The target is dephospho-CoA kinase domain containing, isoform CRA_c, from Amniota.

Target sequence: MFLVGLTGGIASGKSSVIQVFQQLGCAVIDVDVIARHIVQPGCPAHRRIVEAFGTEVLLENGDINRKVLGDLIFNQPDRRQLLNSITHPEIRKEMMKETFKYFLRAGNVPTRLLVSTSF

Starting nanobody, numbered sequentially: QVQLVESGGGLVQAGGSLRLSCAASGSISSIDSMGWYRQAPGKERELVAAIQLENGKTYYADSVKGRFTISRDNAKNTVYLQMNSLKPEDTAVYYCAAEGFLFITSYWGQGTQVTVSS

Modelled complex:
Amino acid sequence: MFLVGLTGGIASGKSSVIQVFQQLGCAVIDVDVIARHIVQPGCPAHRRIVEAFGTEVLLENGDINRKVLGDLIFNQPDRRQLLNSITHPEIRKEMMKETFKYFLRAGNVPTRLLVSTSF
Amino acid sequence: QVQLVESGGGLVQAGGSLRLSCAASGSISSIDSMGWYRQAPGKERELVAAIQLENGKTYYADSVKGRFTISRDNAKNTVYLQMNSLKPEDTAVYYCAAEGFLFITSYWGQGTQVTVSS
């Protein structure tokens, strides 16, 4: 298995390295998909968001109201840092689990994996 | 996976205007906000203007209020920064940025140089 990490701090080219790896058949772990998963009701980040921001950031069905929460953090760096301190640990855990799944597969079948880190 | 392509930078006289464009492609349904940052030599990158894509709410840094306008074209997934009454202190590399779900993920363009001469 071949693992490649990309950081959002590299502003090097006019074309995305991710697109090249996808054209070569690499699997991609998408942090944005993980982010949506880890804030669902029942997940630790959901509870901690409610503790930090209150129930007013929820929809009636209990899901995060991204409009309301987005408005609170849109231009407030300290609130954005608070939300990141809650969500980033859970995202890192999920990324490690997804990476480990591909590692186990590579024991029987060659697999190429690209981890996209946009945060 | 979101790609951002900036255009419209260049050299302009003080008091002049420029319009920057940022076209987004890829997984654009995952973007909640787009905006412009700038970085002058020896300074930290600063947020200049931003727009929330769903509701159109905007933000402007105090240094650009009244002079810069951010707008969007939903049909083209493109955001514009109209920069009027430009000053030499506006000289910087301007970066387009897109913010994903709950601002957890960020995507960046390559930057475009804006130079304002006196």

However plausible they look, the structures and binding effects here are all computed, not measured.

Let's talk about S33D. It leaves predicted binding about the same. In the binder's CDR1, S33 only grazes target F74, whereas aspartate rests against it. Target R80 gains a hydrogen bond from binder Y37 but loses its salt bridge with binder E99, so gains and losses may cancel. The starting nanobody remains the parent sequence.

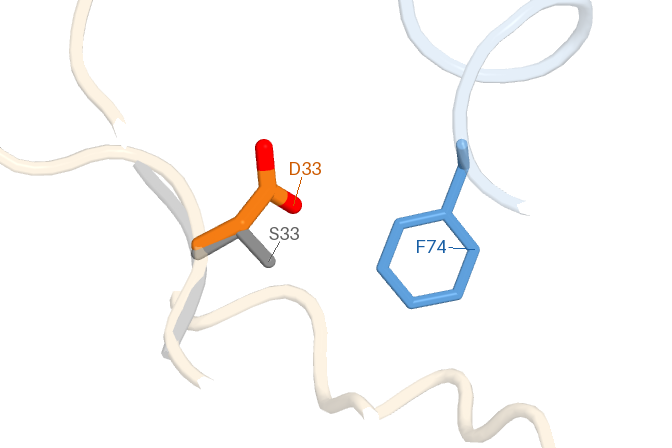
S33D beside target F74, with the old binder laid onto the new pose (old side chain gray, new one orange, target residues blue). Only one of the repeated predictions is pictured each time, with dashes for its possible hydrogen bonds; a bond that most other predictions lack is treated as absent in the text.

If L102F is made, the binder is predicted to bind worse. This CDR3 leucine nestles against target I64, R66 and L69, and the phenylalanine design cannot be placed reliably. The ring may be too bulky for that spot, so leucine stays.

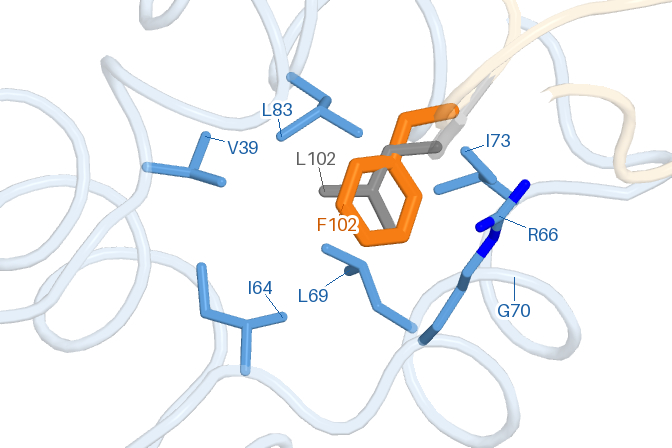
L102F among target V39, I64, R66, L69, G70, I73 and L83.

If I51F+E54W is introduced, the predicted verdict is weaker binding. In CDR2, I51 hardly reaches target F74, while E54 forms a salt bridge with target K67. Tryptophan cannot preserve that charge pair, but the new pose is uncertain and either mutation could be responsible. Both are dropped.

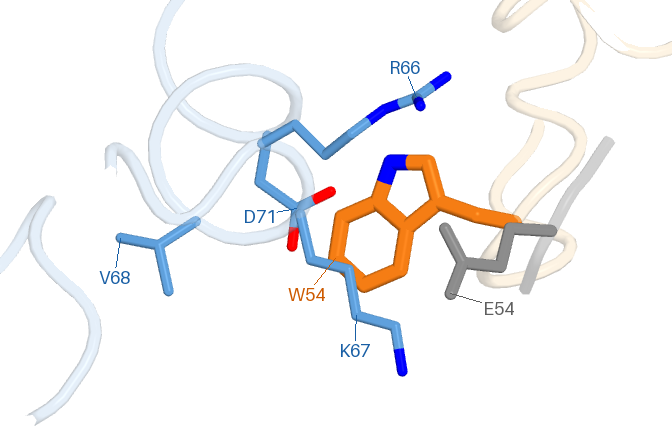
E54W laid onto the earlier design's pose, near target R66, K67, V68 and D71.

Following Q52R, the binder is expected to bind much more tightly. The CDR2 glutamine hydrogen-bonds to target D71 and leans on F74. Arginine keeps the F74 contact, forms a salt bridge with D71, and reaches target G70 and the backbone of K67. Binder S30 and N55 also gain hydrogen bonds to target R66 and D71, respectively. A better fit along this helix probably helps, and this design becomes the parent sequence.

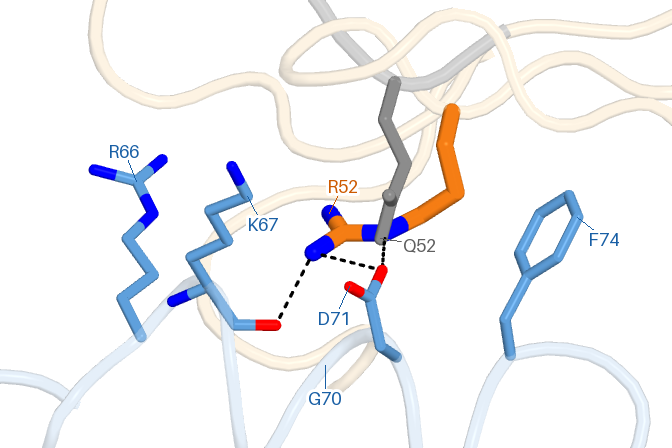
Q52R with target R66, K67, G70, D71 and F74.

Let's talk about D32N in the binder's CDR1. It hurts predicted binding. Aspartate forms a salt bridge with target R66, while the similarly sized but neutral asparagine finds no lasting contact. That suggests the charge matters, and aspartate is retained.

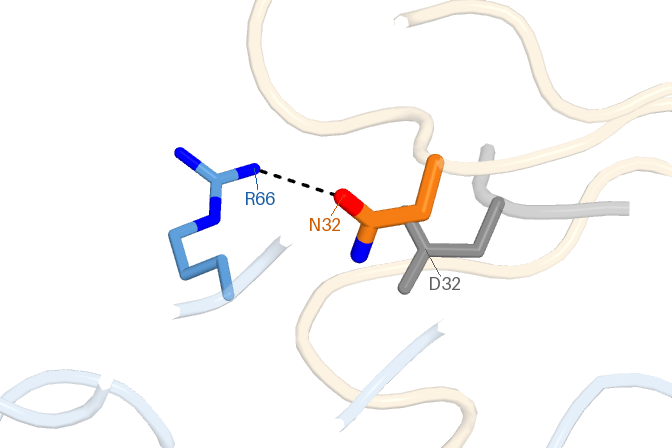
Binder mutation D32N beside target R66.

If K57Y+L102P is made, modelled binding gets worse. Either residue at CDR2 position 57 lies against target F74. At 102, proline trades leucine's contacts with target R66, L69 and L83 for A35, R36 and V39, and the flanking phenylalanines pick up new partners. Proline may be reshaping CDR3, though its effect isn't isolated. Neither mutation is kept.

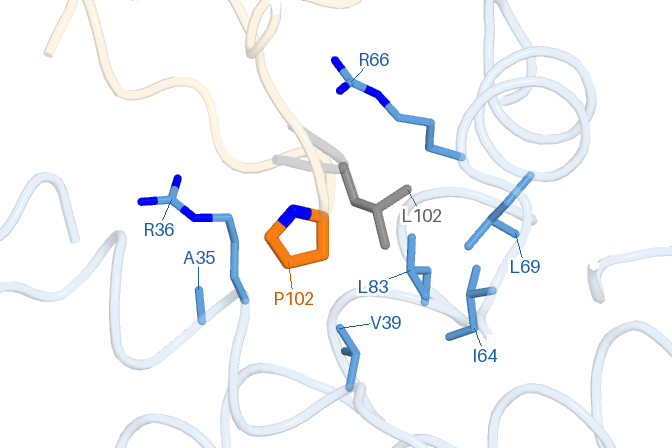
L102P with target A35, R36, V39, I64, R66, L69 and L83.

If A50V+S106K is introduced, the computed verdict is improvement. In CDR2, valine keeps alanine's contact with target F74 and offers more nonpolar surface. In CDR3, lysine holds target S118 through its backbone, as serine does, although its charge sits near the likewise positive target R80. Binder I104 also gains a contact with target F119. The credit can't be divided, and both mutations join the parent sequence.

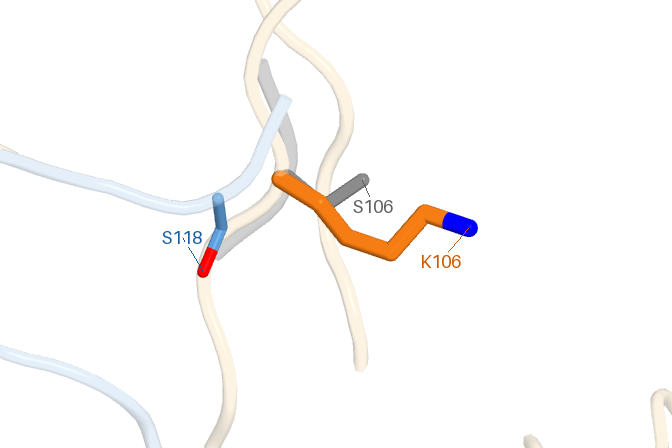
S106K beside target S118.

Following R52Q+T105S, the binder is predicted to bind about as tightly as the parent sequence. Glutamine keeps target F74 but gives up K67, G70 and D71. In CDR3, serine preserves threonine's contact with target V31 and hydrogen bond to target D32. Binder K57 now pairs with D71, which may cover for the missing arginine. The parent sequence is unchanged.

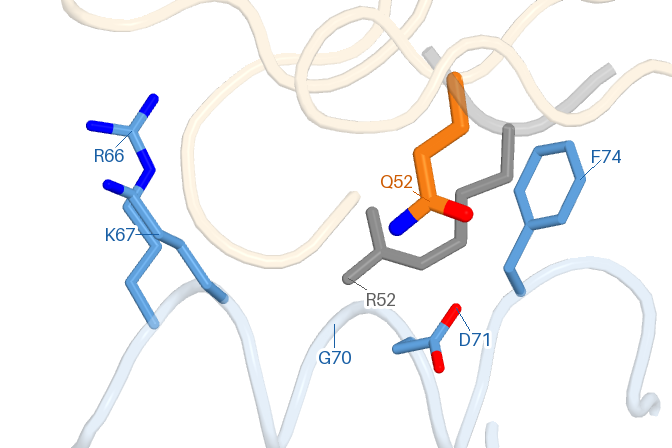
R52Q with target R66, K67, G70, D71 and F74.

Let's talk about T58I. It makes little difference to predicted binding. This CDR2 threonine only brushes target F74, and isoleucine has no consistent partner, so the position seems peripheral. The design is set aside.

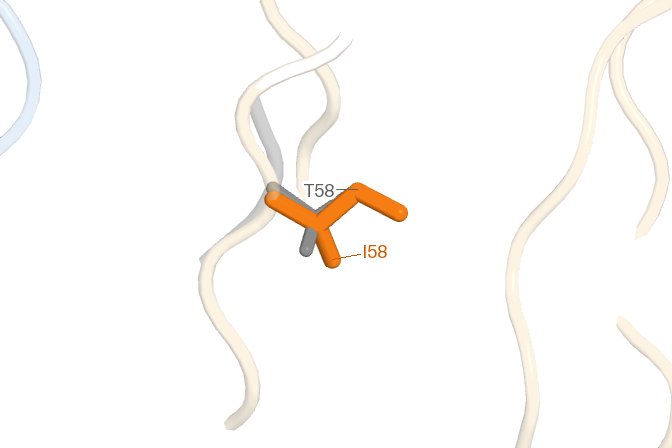
T58I, with no target residue close enough to draw.

If G100Q is made, the binder is expected to bind far worse. This CDR3 glycine scarcely touches target D32, and glutamine adds only a glancing contact with target R36. Next door, binder F101 loses its backbone hydrogen bond to target D32, while binder I104 loses target I91 and F119. The loop may need glycine's small size or backbone freedom, and glycine stays.

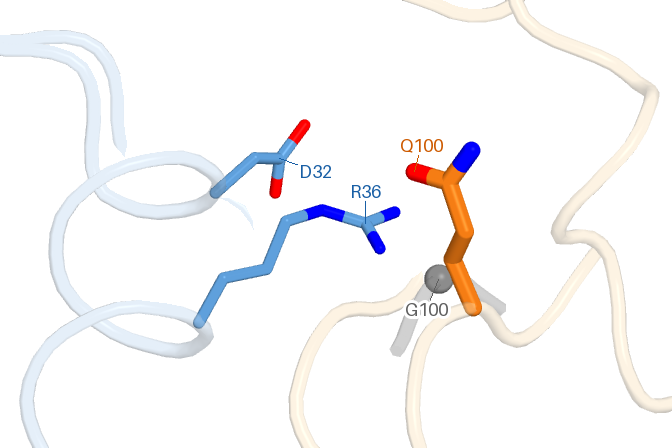
G100Q near target D32 and R36.

If S33A is introduced, the prediction is improved binding. Like serine, alanine only skims target F74. Binder I104 shifts from target I91 and F119 to L83, and binder S30 loses its hydrogen bond to target R66. These contacts don't readily explain the gain, but A33 enters the parent sequence.

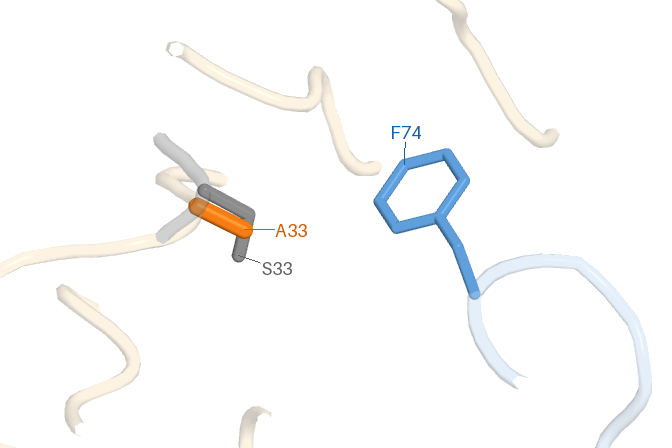
S33A beside target F74.

Following I51S+G100S, the binder is modelled to bind much less tightly. Position 51 remains at the fringe of target F74. S100 gains a hydrogen bond to target D32, yet binder F101 again loses its backbone bond to that residue. The echo of G100Q points to the loss of glycine, although I51S may contribute. Both are discarded.

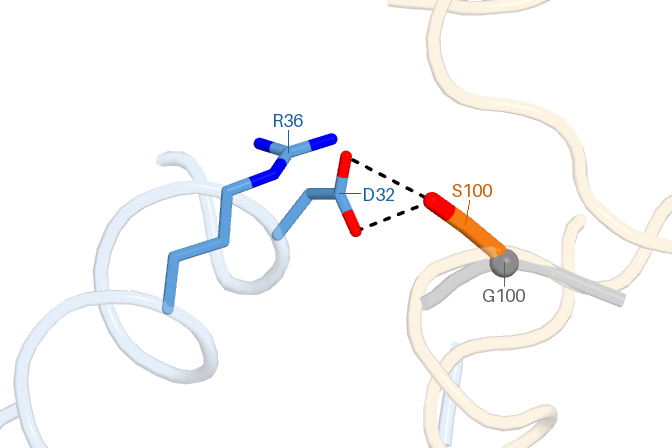
G100S near target D32 and R36.

Let's talk about R52H+T58I. It helps predicted binding. Histidine stays against target F74 but gives up arginine's contact with G70 and salt bridge with D71, while position 58 remains marginal. Since T58I alone is neutral in an earlier parent sequence, histidine is the likelier contributor, perhaps because its ring suits F74, but the contacts don't establish that. Both mutations are carried forward.

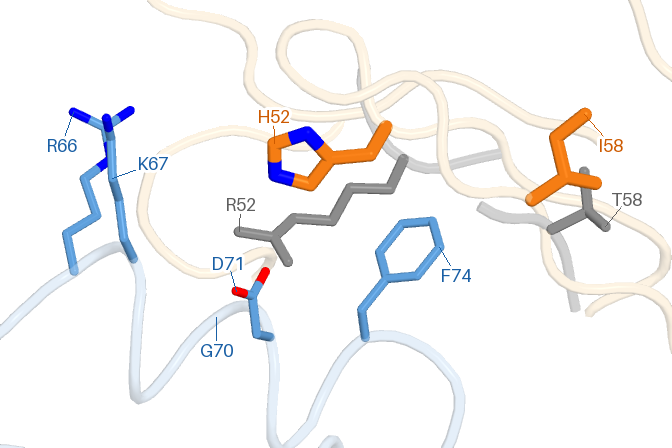
R52H+T58I with target R66, K67, G70, D71 and F74.

If F101W is made, the binder is predicted to bind about equally well. Both CDR3 aromatics lie across target A35, R36, V39 and R66, and both keep the backbone bond to target D32. The larger ring seems tolerated but finds no new partner, so phenylalanine stays.

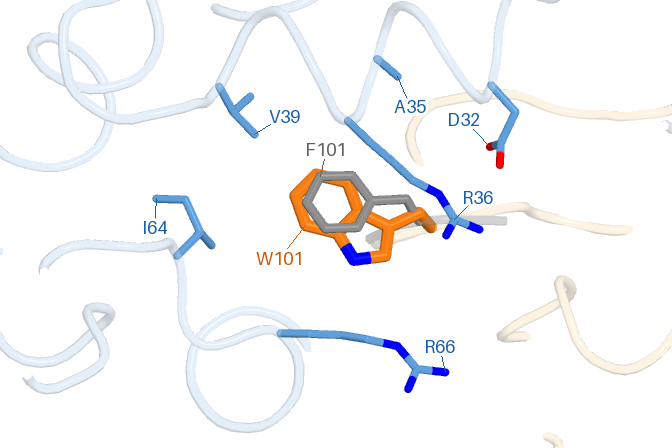
F101W with target D32, A35, R36, V39, I64 and R66.

If D32T+Y59V is introduced, the computed verdict is a large impairment. Threonine loses the binder's salt bridge from position 32 to target R66, although binder E54 now pairs with that arginine. In CDR2, tyrosine spans target N75 and P77, whereas the shorter valine reaches only N75. Binder I104 also loses its hold on target L83 and H88. The lost charge recalls D32N, but both mutations may matter, and neither is kept.

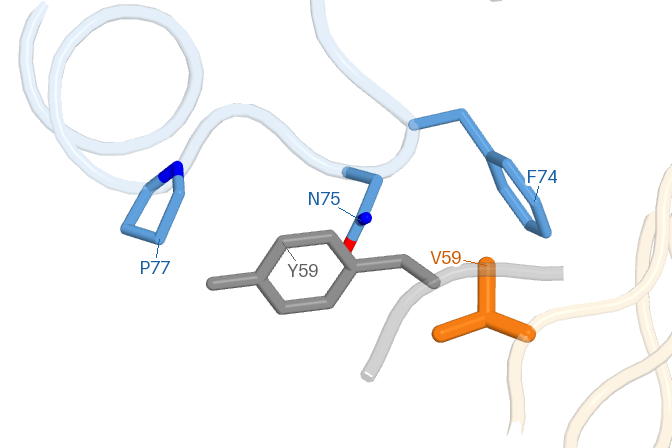
Y59V near target F74, N75 and P77.

Following L102V, the binder is expected to bind less tightly. Valine touches the same target residues as leucine, R66, L69 and L83, so the partners alone don't explain the drop. Its shorter, beta-branched side chain may fill the space less well. Leucine stays.

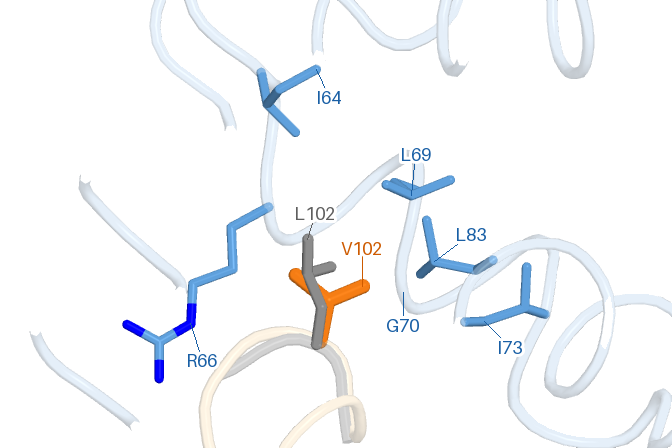
L102V among target I64, R66, L69, G70, I73 and L83.

The best design overall carries S33A+A50V+Q52H+T58I+S106K and is predicted to bind far better than the starting nanobody, with a confidently modelled interface.

Final sequence: QVQLVESGGGLVQAGGSLRLSCAASGSISSIDAMGWYRQAPGKERELVAVIHLENGKIYYADSVKGRFTISRDNAKNTVYLQMNSLKPEDTAVYYCAAEGFLFITKYWGQGTQVTVSS

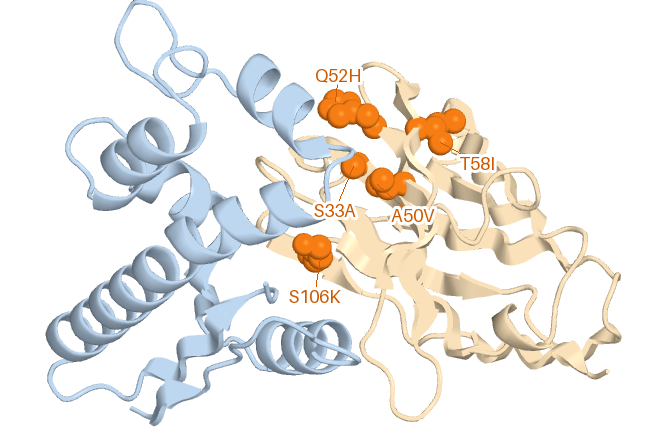
The whole final complex, with the target pale blue, the binder pale orange and side chains that differ from the start as orange spheres.

For this target, the predictions favor a hydrophobic CDR3 laid across its helices. That means an aromatic at binder position 101, leucine at 102, F103 against target G70, I73, F74 and R80, and I104 against target L83 and T87. Glycine at 100 appears to let the F101 backbone bond to target D32, which also accepts a hydrogen bond from binder T105. Binder position 106 holds target S118 through its backbone.

Around target F74, the favored binder combination is alanine at 33, valine at 50 and histidine at 52, where arginine also does well. Nearby, binder Y59 covers target N75 and P77. Acidic binder residues D32, E54 and E99 meet target R66, K67 and R80, respectively, with the clearest evidence for the first pair. The predictions argue against neutralizing binder D32, putting a side chain at 100, or exchanging L102 for something bulkier, shorter or more rigid.